The binder covers a patch of a four-helix bundle protein from Acidobacteriota, formed by two helical stretches and their adjoining loops. Leucine, valine and proline side chains lie there among acidic residues, lysines and serines.

Target sequence: MAGKDMQDFRNLQVWQKAHELVLVVYDLTQDFPKEELFGLRHSLRRTCVDIPAYIAEGSGKASDSEFSRCIGSALGLANRLEYFVLLAFDLKLLSEPSNTKLSQSIVELKKRLNAFNRSLRT

Starting nanobody (VHH): EVQLVESGGGLVQPGGSLTLSCAASGFTFSKYGMAWYRQAPGKKRELVAYITKSGLTYYMKSVKGRFTISRDNAKNSVYLQMNSLRAEDTAVYYCAAFRASSPTIYWGQGTLVTVSS

In silico complex, binder last:
Amino acid sequence: MAGKDMQDFRNLQVWQKAHELVLVVYDLTQDFPKEELFGLRHSLRRTCVDIPAYIAEGSGKASDSEFSRCIGSALGLANRLEYFVLLAFDLKLLSEPSNTKLSQSIVELKKRLNAFNRSLRT
Amino acid sequence: EVQLVESGGGLVQPGGSLTLSCAASGFTFSKYGMAWYRQAPGKKRELVAYITKSGLTYYMKSVKGRFTISRDNAKNSVYLQMNSLRAEDTAVYYCAAFRASSPTIYWGQGTLVTVSS
């Protein structure tokens, strides 16, 4: 009887991709100048950490409707993160290769979150 | 002054393999990310692969699974192993050095890869 195994967030591909994105954000922001420690670096890291956190929280909810609300919050954070990456690049705090990877990873994650959310609503 | 010298380009048949090398000097290699870009005639230069100073790697979609980037900090060198080559991979390949949190990119002179039967 493995009826509960599908609720383990570690088994969700959408969580796995969100977690991988967090690791990339931390790697690519480690050399931000010290004046950004409590500024844009903090915003980037805080925002990205909460994406897989909301997915994990949602996986423990009693219903797919409650899970879907948590996925909606994760989507909102992914959009906010995309803005912060845009800002970091425009302020010349990210290299072009770093911006390319982060932007592509965020777009892919949003697609997976939307697809997962649709599966919860049907 | 920063120098990036590519080698290993050449003519290869479709399905073949090549290894590109880039020797770097003039900066602290271990503090830099390294990338390979390519530019086909009449096309924009595009990022092919890069490796961070910590060893994380990233690939463009069309080369993922066929190309492997690696670095050897002891030799101040970065490599691009290109397998299952296709005609669309024909381009001048450029080595580049960057820091993740800086807009500055240093460029090599390029090495030509031609994939043709």
């Amino acid at each position: 009887m493995a009826g509960k195994d599908m609720q383990d967030f570690r088994n969700l591909q959408v969580w796995q991709k969100a977690h991988e994105l967090v690791l990339v954000v931390y790697d690519l922001t480690q050399d931000f100048p010290k004046e950004e420690l409590f500024g844009l670096r903090h915003s980037l890291r805080r925002t990205c950490v909460d994406i897989p956190a909301y997915i994990a929280e949602g996986s423990g909810k009693a219903s797919d409707s409650e899970f879907s609300r948590c996925i909606g919050s994760a989507l909102g954070l992914a959009n906010r993160l995309e803005y912060f990456v845009l800002l970091a690049f425009d302020l010349k705090l990210l290299s072009e290769p770093s911006n390319t990877k982060l932007s592509q990873s965020i777009v892919e994650l949003k697609k997976r979150l939307n697809a997962f959310n649709r599966s919860l609503r049907t | 002054e920063v120098q990036l010298v590519e080698s290993g380009g050449g003519l290869v048949q479709p399905g073949g393999s090549l290894t590109l090398s880039c020797a770097a000097s003039g900066f602290t290699f271990s503090k830099y990310g390294m990338a390979w870009y390519r530019q086909a005639p009449g096309k924009k230069r595009e990022l092919v692969a890069y490796i961070t100073k910590s060893g994380l790697t990233y690939y463009m979609k069309s080369v993922k699974g066929r190309f492997t980037i690696s670095r050897d900090n002891a030799k101040n060198s970065v490599y691009l192993q290109m397998n299952s080559l296709r005609a669309e991979d024909t381009a001048v390949y450029y080595c580049a050095a960057f820091r993740a949190s800086s807009p500055t990119i240093y460029w090599g002179q390029g090495t030509l890869v031609t994939v043709s039967s």

All structures and outcomes here are computed predictions, with no experimental test behind them. Numbering runs sequentially along each chain rather than following an antibody scheme. Each mutant is made from, and compared with, the best design so far, called the parent sequence.

## Mutant 1

In our computational screen, Y58F+F98Y+A100D is predicted to weaken binding greatly. In the parent sequence, Tyr58 rests against target Val24 and Lys101, Phe98 against target Ser95 and Pro97, and Ala100 against target Leu28. The mutant cannot be placed reliably, so contacts offer no explanation.

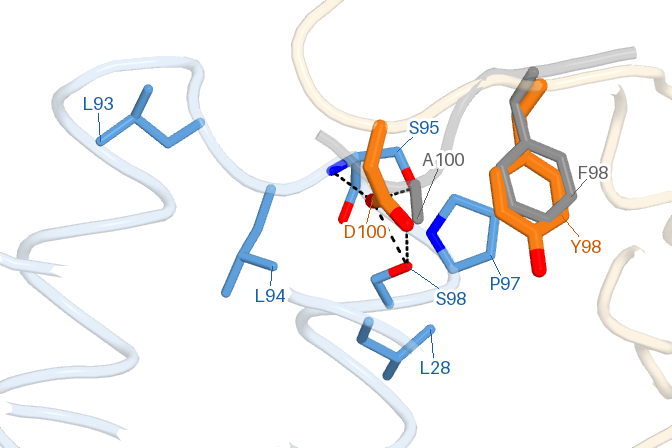
A100D and F98Y near target Leu28, Ser95 and Pro97, with old side chains gray, new ones orange and target residues blue. Only one of the repeated predictions is pictured each time, with dashes for its possible hydrogen bonds; the description keeps to bonds found in a majority of the models.

## Mutant 2

All told, F98V+A100D+S101G is predicted to bind more strongly. Val98 keeps the phenylalanine's contacts with less bulk. Asp100 hydrogen-bonds to target Ser95 and Ser98 through its side chain, where alanine used its backbone. Gly101 trades serine's contacts with target Asp31 and Phe32 for a backbone bond to target Leu93, perhaps helped by glycine's flexibility. All three changes are carried forward.

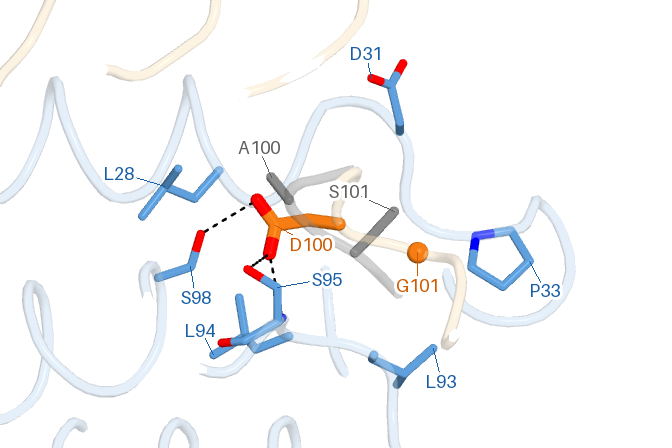
A100D and S101G near target Asp31, Leu93, Ser95 and Ser98.

## Mutant 3

The modelled complex with R99Q+G101L+S102F is far less tight than that of the parent sequence. Arg99's salt bridge to target Asp31 and Gly101's bond to target Leu93 disappear. Leu101 now meets target Pro33 and Phe102 engages target Lys92, apparently without compensating.

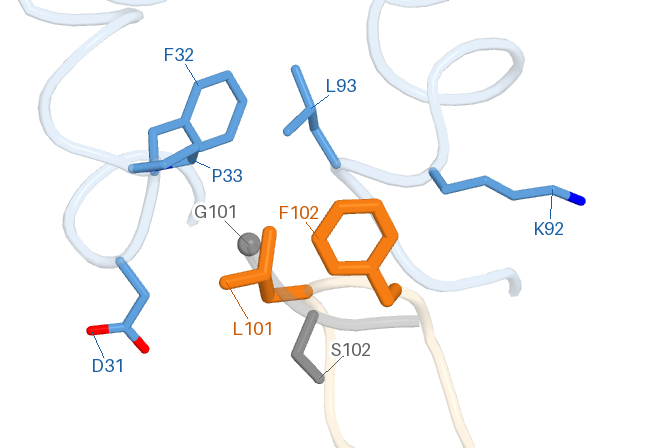
G101L and S102F near target Pro33, Lys92 and Leu93.

## Mutant 4

For the bound nanobody, Y50I+S54K+Y58L is predicted to reduce affinity sharply. The aliphatic replacements cannot make the tyrosines' hydrogen bonds to target Ser98 and Gln104, and position 54 switches from target Asp27 to Gln30. Any of these losses may contribute.

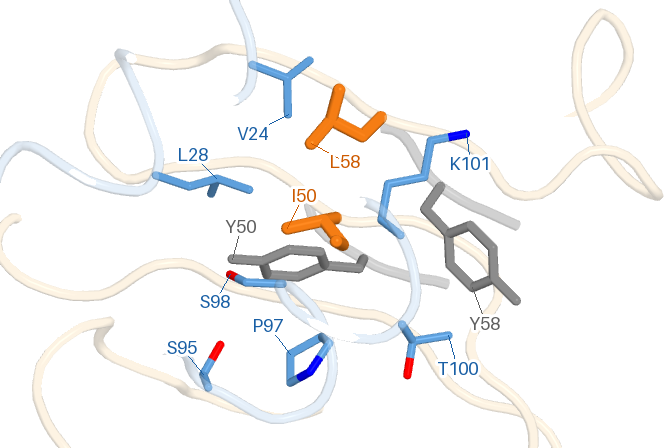
Y50I and Y58L near target Val24, Pro97, Ser98 and Lys101.

## Mutant 5

Carrying L56T+Y58I+G101A, the binder is impaired in predicted binding. Thr56 exchanges packing on target Val24 for a hydrogen bond to target Asp27, Ile58 no longer reaches target Gln104, and Ala101 keeps glycine's backbone bond. The binder's Tyr50 also loses target Ser98.

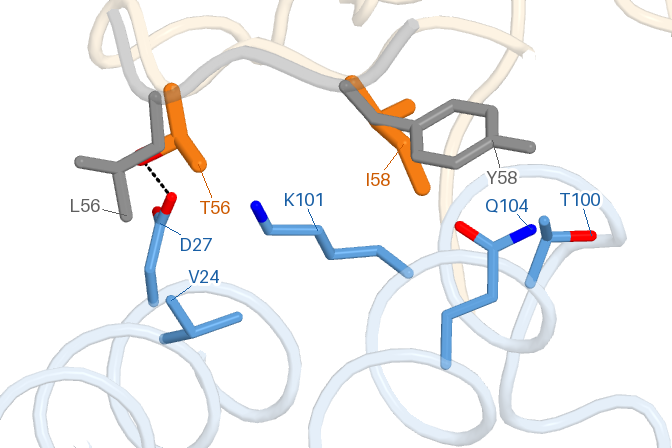
Y58I and L56T near target Val24, Asp27 and Gln104.

## Mutant 6

Our screen predicts that P103Q leaves binding about unchanged. Glutamine lies against target Lys92, which proline only grazes, but this brings no clear benefit and the parent sequence stands.

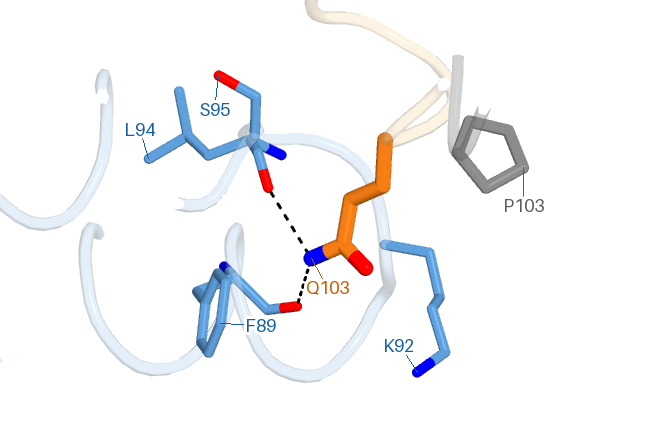
P103Q near target Lys92 and Ser95.

## Mutant 7

Overall, K53R+V98F+D100S is expected to bind far more weakly. Arg53 and Phe98 keep their predecessors' partners, but Ser100 leaves target Ser95 and Ser98 for Leu28, Thr29 and Asp31. The binder's Tyr50 also loses target Ser98, suggesting a poorer hold on these serines.

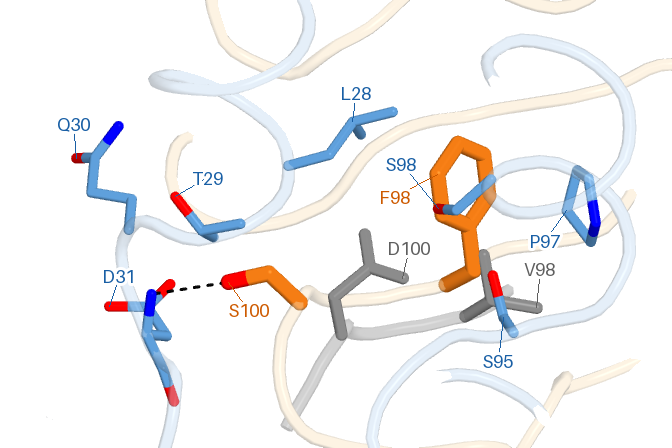
D100S and V98F near target Leu28, Asp31, Ser95 and Pro97.

## Mutant 8

The T57D complex is computed to be less tight. The binder's backbone bond from position 57 to target Lys101 fades, as does Tyr50's packing on target Ser98. The added negative charge forms no salt bridge with that lysine.

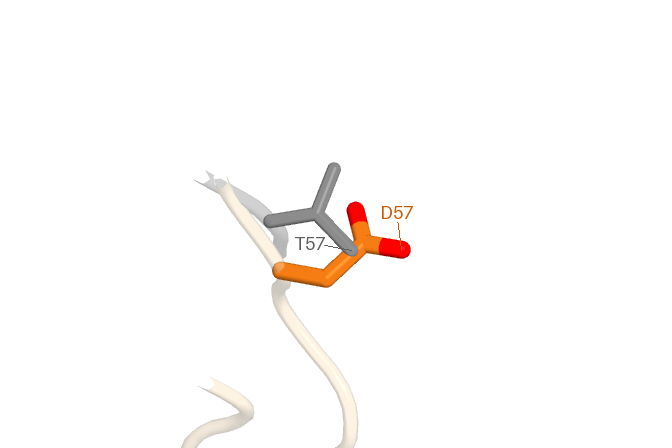
T57D, with no target residue close enough to be drawn.

## Mutant 9

In the modelled complex, V98Y+G101S+I105P greatly reduces affinity. Tyr98 keeps valine's partners, and position 105 makes no steady contact before or after. Ser101 loses the bond to target Leu93 and binder Arg99 loses its salt bridge, possibly because CDR3, the third binding loop, changes shape.

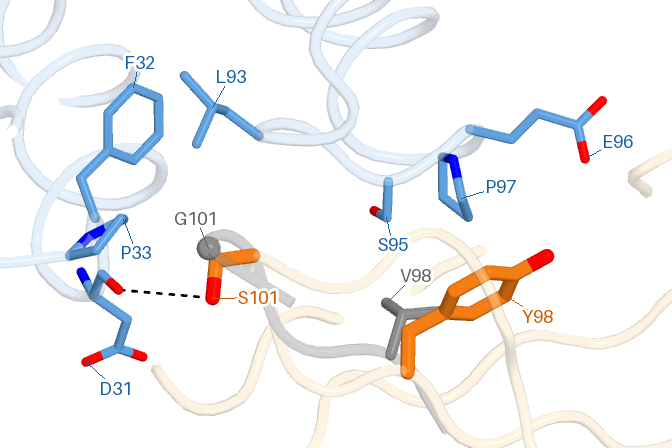
V98Y and G101S near target Leu93, Ser95 and Pro97.

## Mutant 10

With T52S+D100E+S102D, the binder is about unchanged in predicted binding. Ser52 preserves the hydrogen bond to target Asp27, Glu100 those to target Ser95 and Ser98, and position 102 still only brushes target Lys92. Some packing and binder Arg99's salt bridge go without evident net cost. The parent sequence stays.

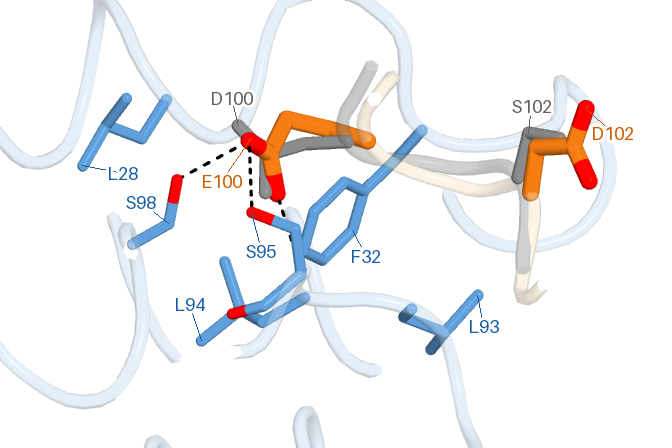
D100E and S102D near target Leu94, Ser95 and Ser98.

## Mutant 11

In our screen, R99L+D100G+S102T is predicted to strengthen binding. Leu99 gives up the salt bridge to target Asp31, and Gly100 the aspartate's hydrogen bonds. However, Thr102 gains a backbone bond to target Ser95, while binder Tyr37 and Tyr50 add packing on target Pro97 and Lys101, respectively. A better backbone fit may outweigh the lost polar contacts. This becomes the parent sequence.

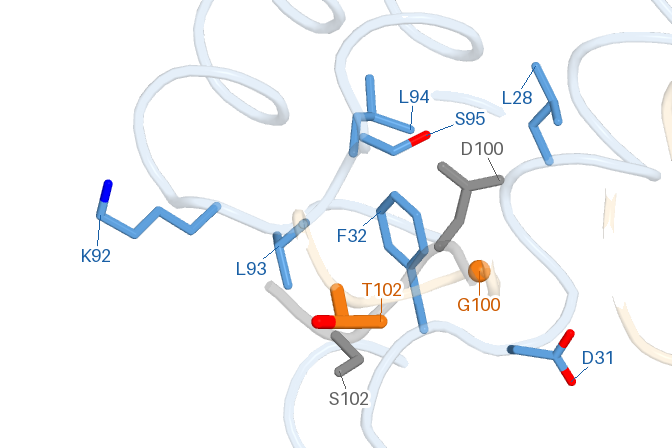
D100G and S102T near target Asp31, Lys92 and Ser95.

## Mutant 12

All told, L56F is modelled to bind more strongly. Phenylalanine retains leucine's contacts with target Leu23 and Val24 and extends to Glu20 on the same helix. The broader ring probably covers this partly hydrophobic surface better, and it is carried forward.

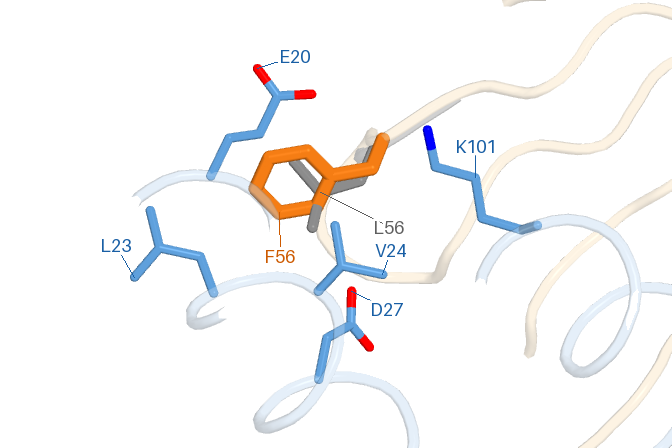
L56F near target Glu20, Leu23 and Val24.

## Mutant 13

The complex with S54H+L99N+P103G is predicted to be less tight. His54 keeps serine's bonds to target Asp27, but neighbouring Lys53 on the binder loses its own. Gly103 gives up proline's packing on target Lys92, and position 99 makes little contact either way.

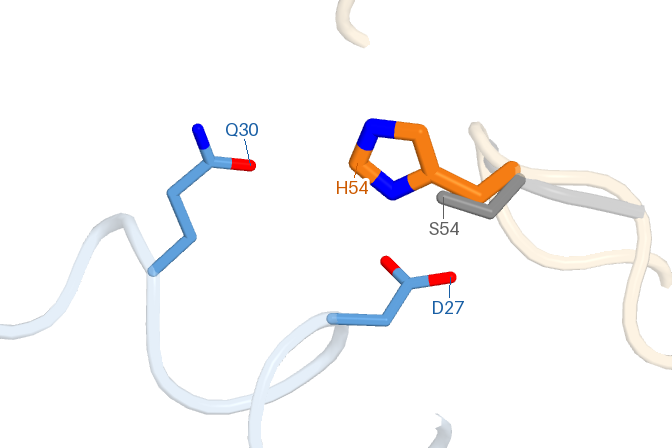
S54H near target Asp27 and Gln30.

## Mutant 14

For the bound nanobody, Y50I+T52N+P103W brings a large predicted drop in affinity. The old residues engage three sites: Tyr50 at target Pro97, Ser98 and Lys101, Thr52 at target Asp27 and Leu28, and Pro103 at target Lys92. No dependable arrangement emerges, leaving the cause unresolved.

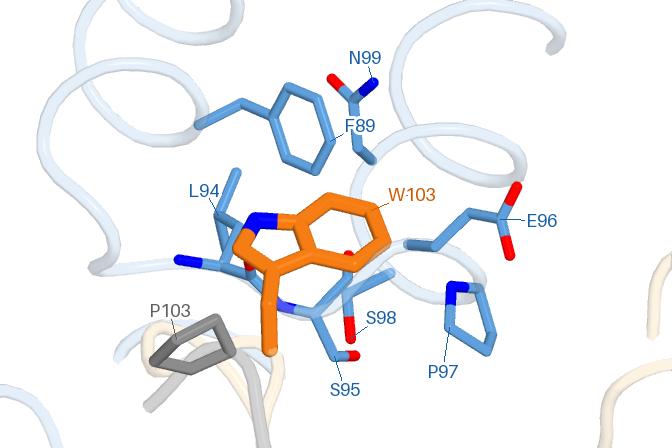
P103W laid onto the parent sequence's pose, near target Phe89, Leu94 and Ser95.

## Mutant 15

Carrying T52Y alone, the binder is severely impaired in predicted binding. Threonine hydrogen-bonds to target Asp27 while touching target Leu28. The mutant's placement is uncertain, but a plausible inference is that tyrosine is too large for this site.

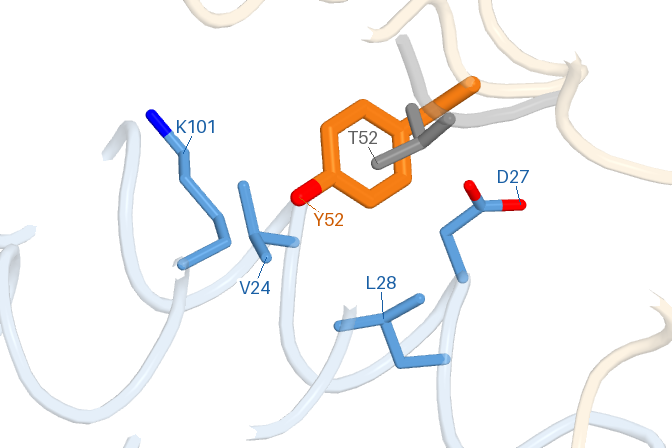
T52Y near target Asp27 and Leu28.

## Mutant 16

Our screen predicts that K53S+Y58F+T102S weakens binding. Phe58 and Ser102 preserve the earlier contacts. Ser53 replaces lysine's salt bridges to target Asp27 and Asp31, and its bond to target Gln30, with just a hydrogen bond to Asp27. Lost charge is the likeliest cause, though it is not isolated.

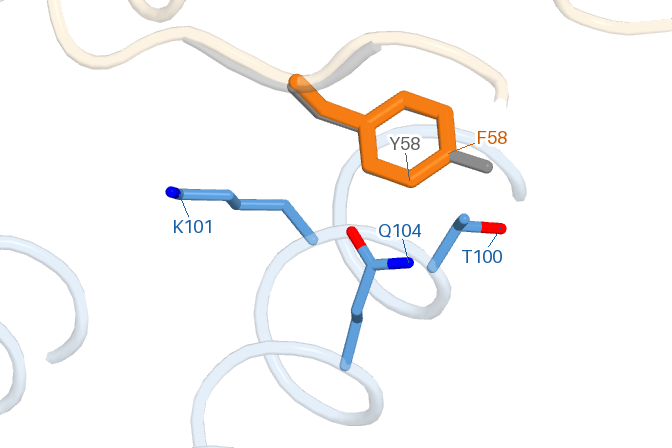
Y58F near target Thr100, Lys101 and Gln104.

## Mutant 17

Altogether, Y50P+L99I+P103L is expected to bind far more weakly. Proline removes the ring and hydroxyl with which Tyr50 meets target Pro97, Ser98 and Lys101, and may distort the binder's strand. Without a trustworthy model of the complex, this remains conjecture.

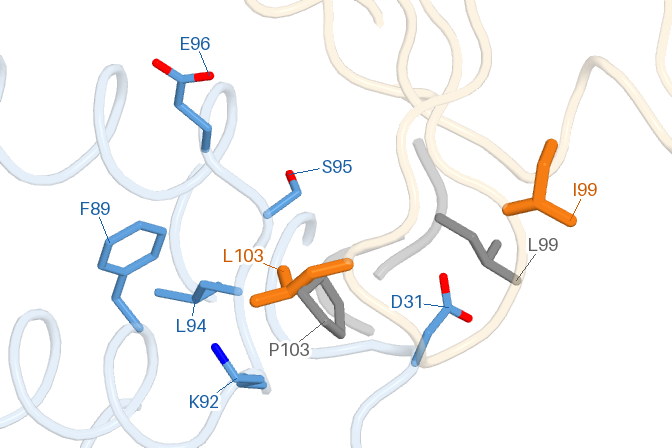
P103L and L99I near target Asp31, Lys92 and Ser95.

## Mutant 18

The modelled S54K+V98Q+G100Y complex is much less tight. Tyr100 adds contacts with target Asp27, Leu28 and Asp31, but binder positions 53 and 54 lose their polar bonds to Asp27. Gln98 bonds to target Ser95 while losing target Pro97. The new contacts seem a poor exchange.

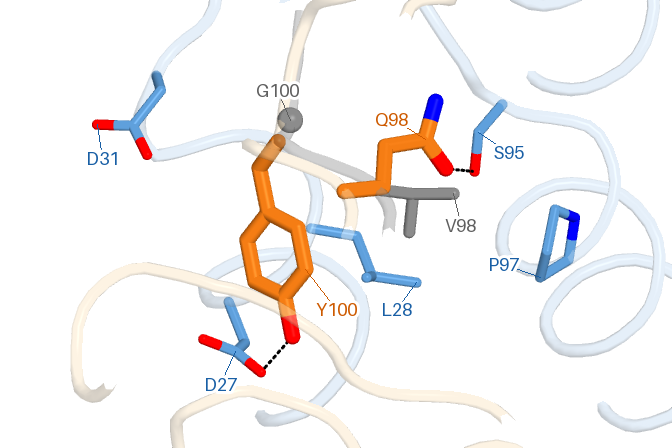
V98Q and G100Y near target Asp27, Leu28, Ser95 and Pro97.

## Mutant 19

In the complex, G100Y+G101M+T102E is predicted to reduce affinity. Tyr100 adds contacts around target Asp27 and Ser95, and Met101 covers the target loop from Asp31 to Pro33. Yet binder positions 101 and 102 lose their backbone bonds to target Leu93 and Ser95, and binder Tyr37 loses packing. The added bulk may displace the loop.

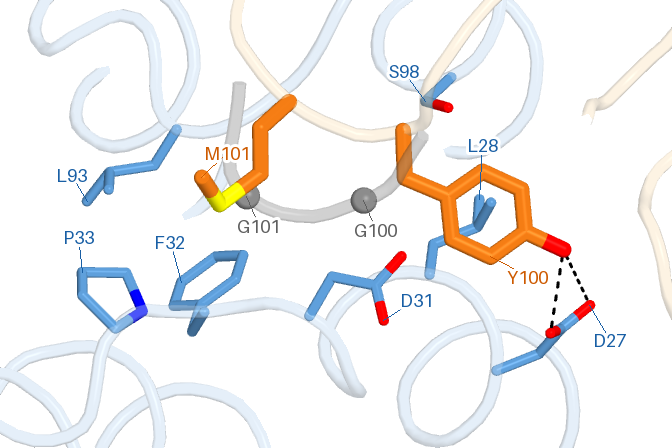
G101M and G100Y near target Asp27, Asp31, Pro33 and Leu93.

## The resulting design

The best design is mutant 12, predicted to bind far better than the starting nanobody, from which it differs by L56F+F98V+R99L+A100G+S101G+S102T.

Final sequence: EVQLVESGGGLVQPGGSLTLSCAASGFTFSKYGMAWYRQAPGKKRELVAYITKSGFTYYMKSVKGRFTISRDNAKNSVYLQMNSLRAEDTAVYYCAAVLGGTPTIYWGQGTLVTVSS

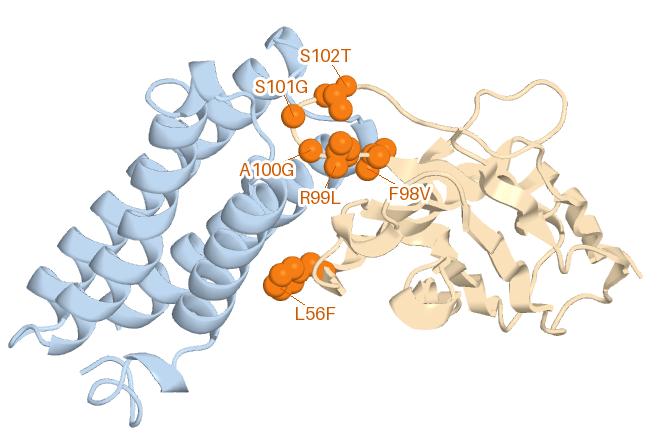
The whole final complex, with the target pale blue, the binder pale orange and side chains that differ from the start as orange spheres.

The predictions favor a binder that meets target Asp27 with small hydroxyl side chains at positions 52 and 54, and target Asp27 and Asp31 with a positive charge at 53. They favor aromatics along the helices: Tyr37, Tyr50 and Tyr58 over the target stretch from Glu96 to Gln104, supported by binder Leu47, and Phe56 over target Glu20, Leu23 and Val24. Phe56 is the only gain traced to a single change.

In CDR3, where the evidence comes mostly from combined changes, they favor compact Val98 against target Pro97, glycines at 100 and 101, and backbone bonds from Gly101 and Thr102 to target Leu93 and Ser95. A salt bridge from position 99 appears dispensable. They disfavor tyrosine at 52 and aspartate at 57 and, less directly, replacing Tyr50 or Tyr58 or putting bulky residues at 54, 98 or 101, or tyrosine at 100. Extra contacts tend not to pay when they cost the bonds around target Asp27 or the backbone pairing with the target's loop.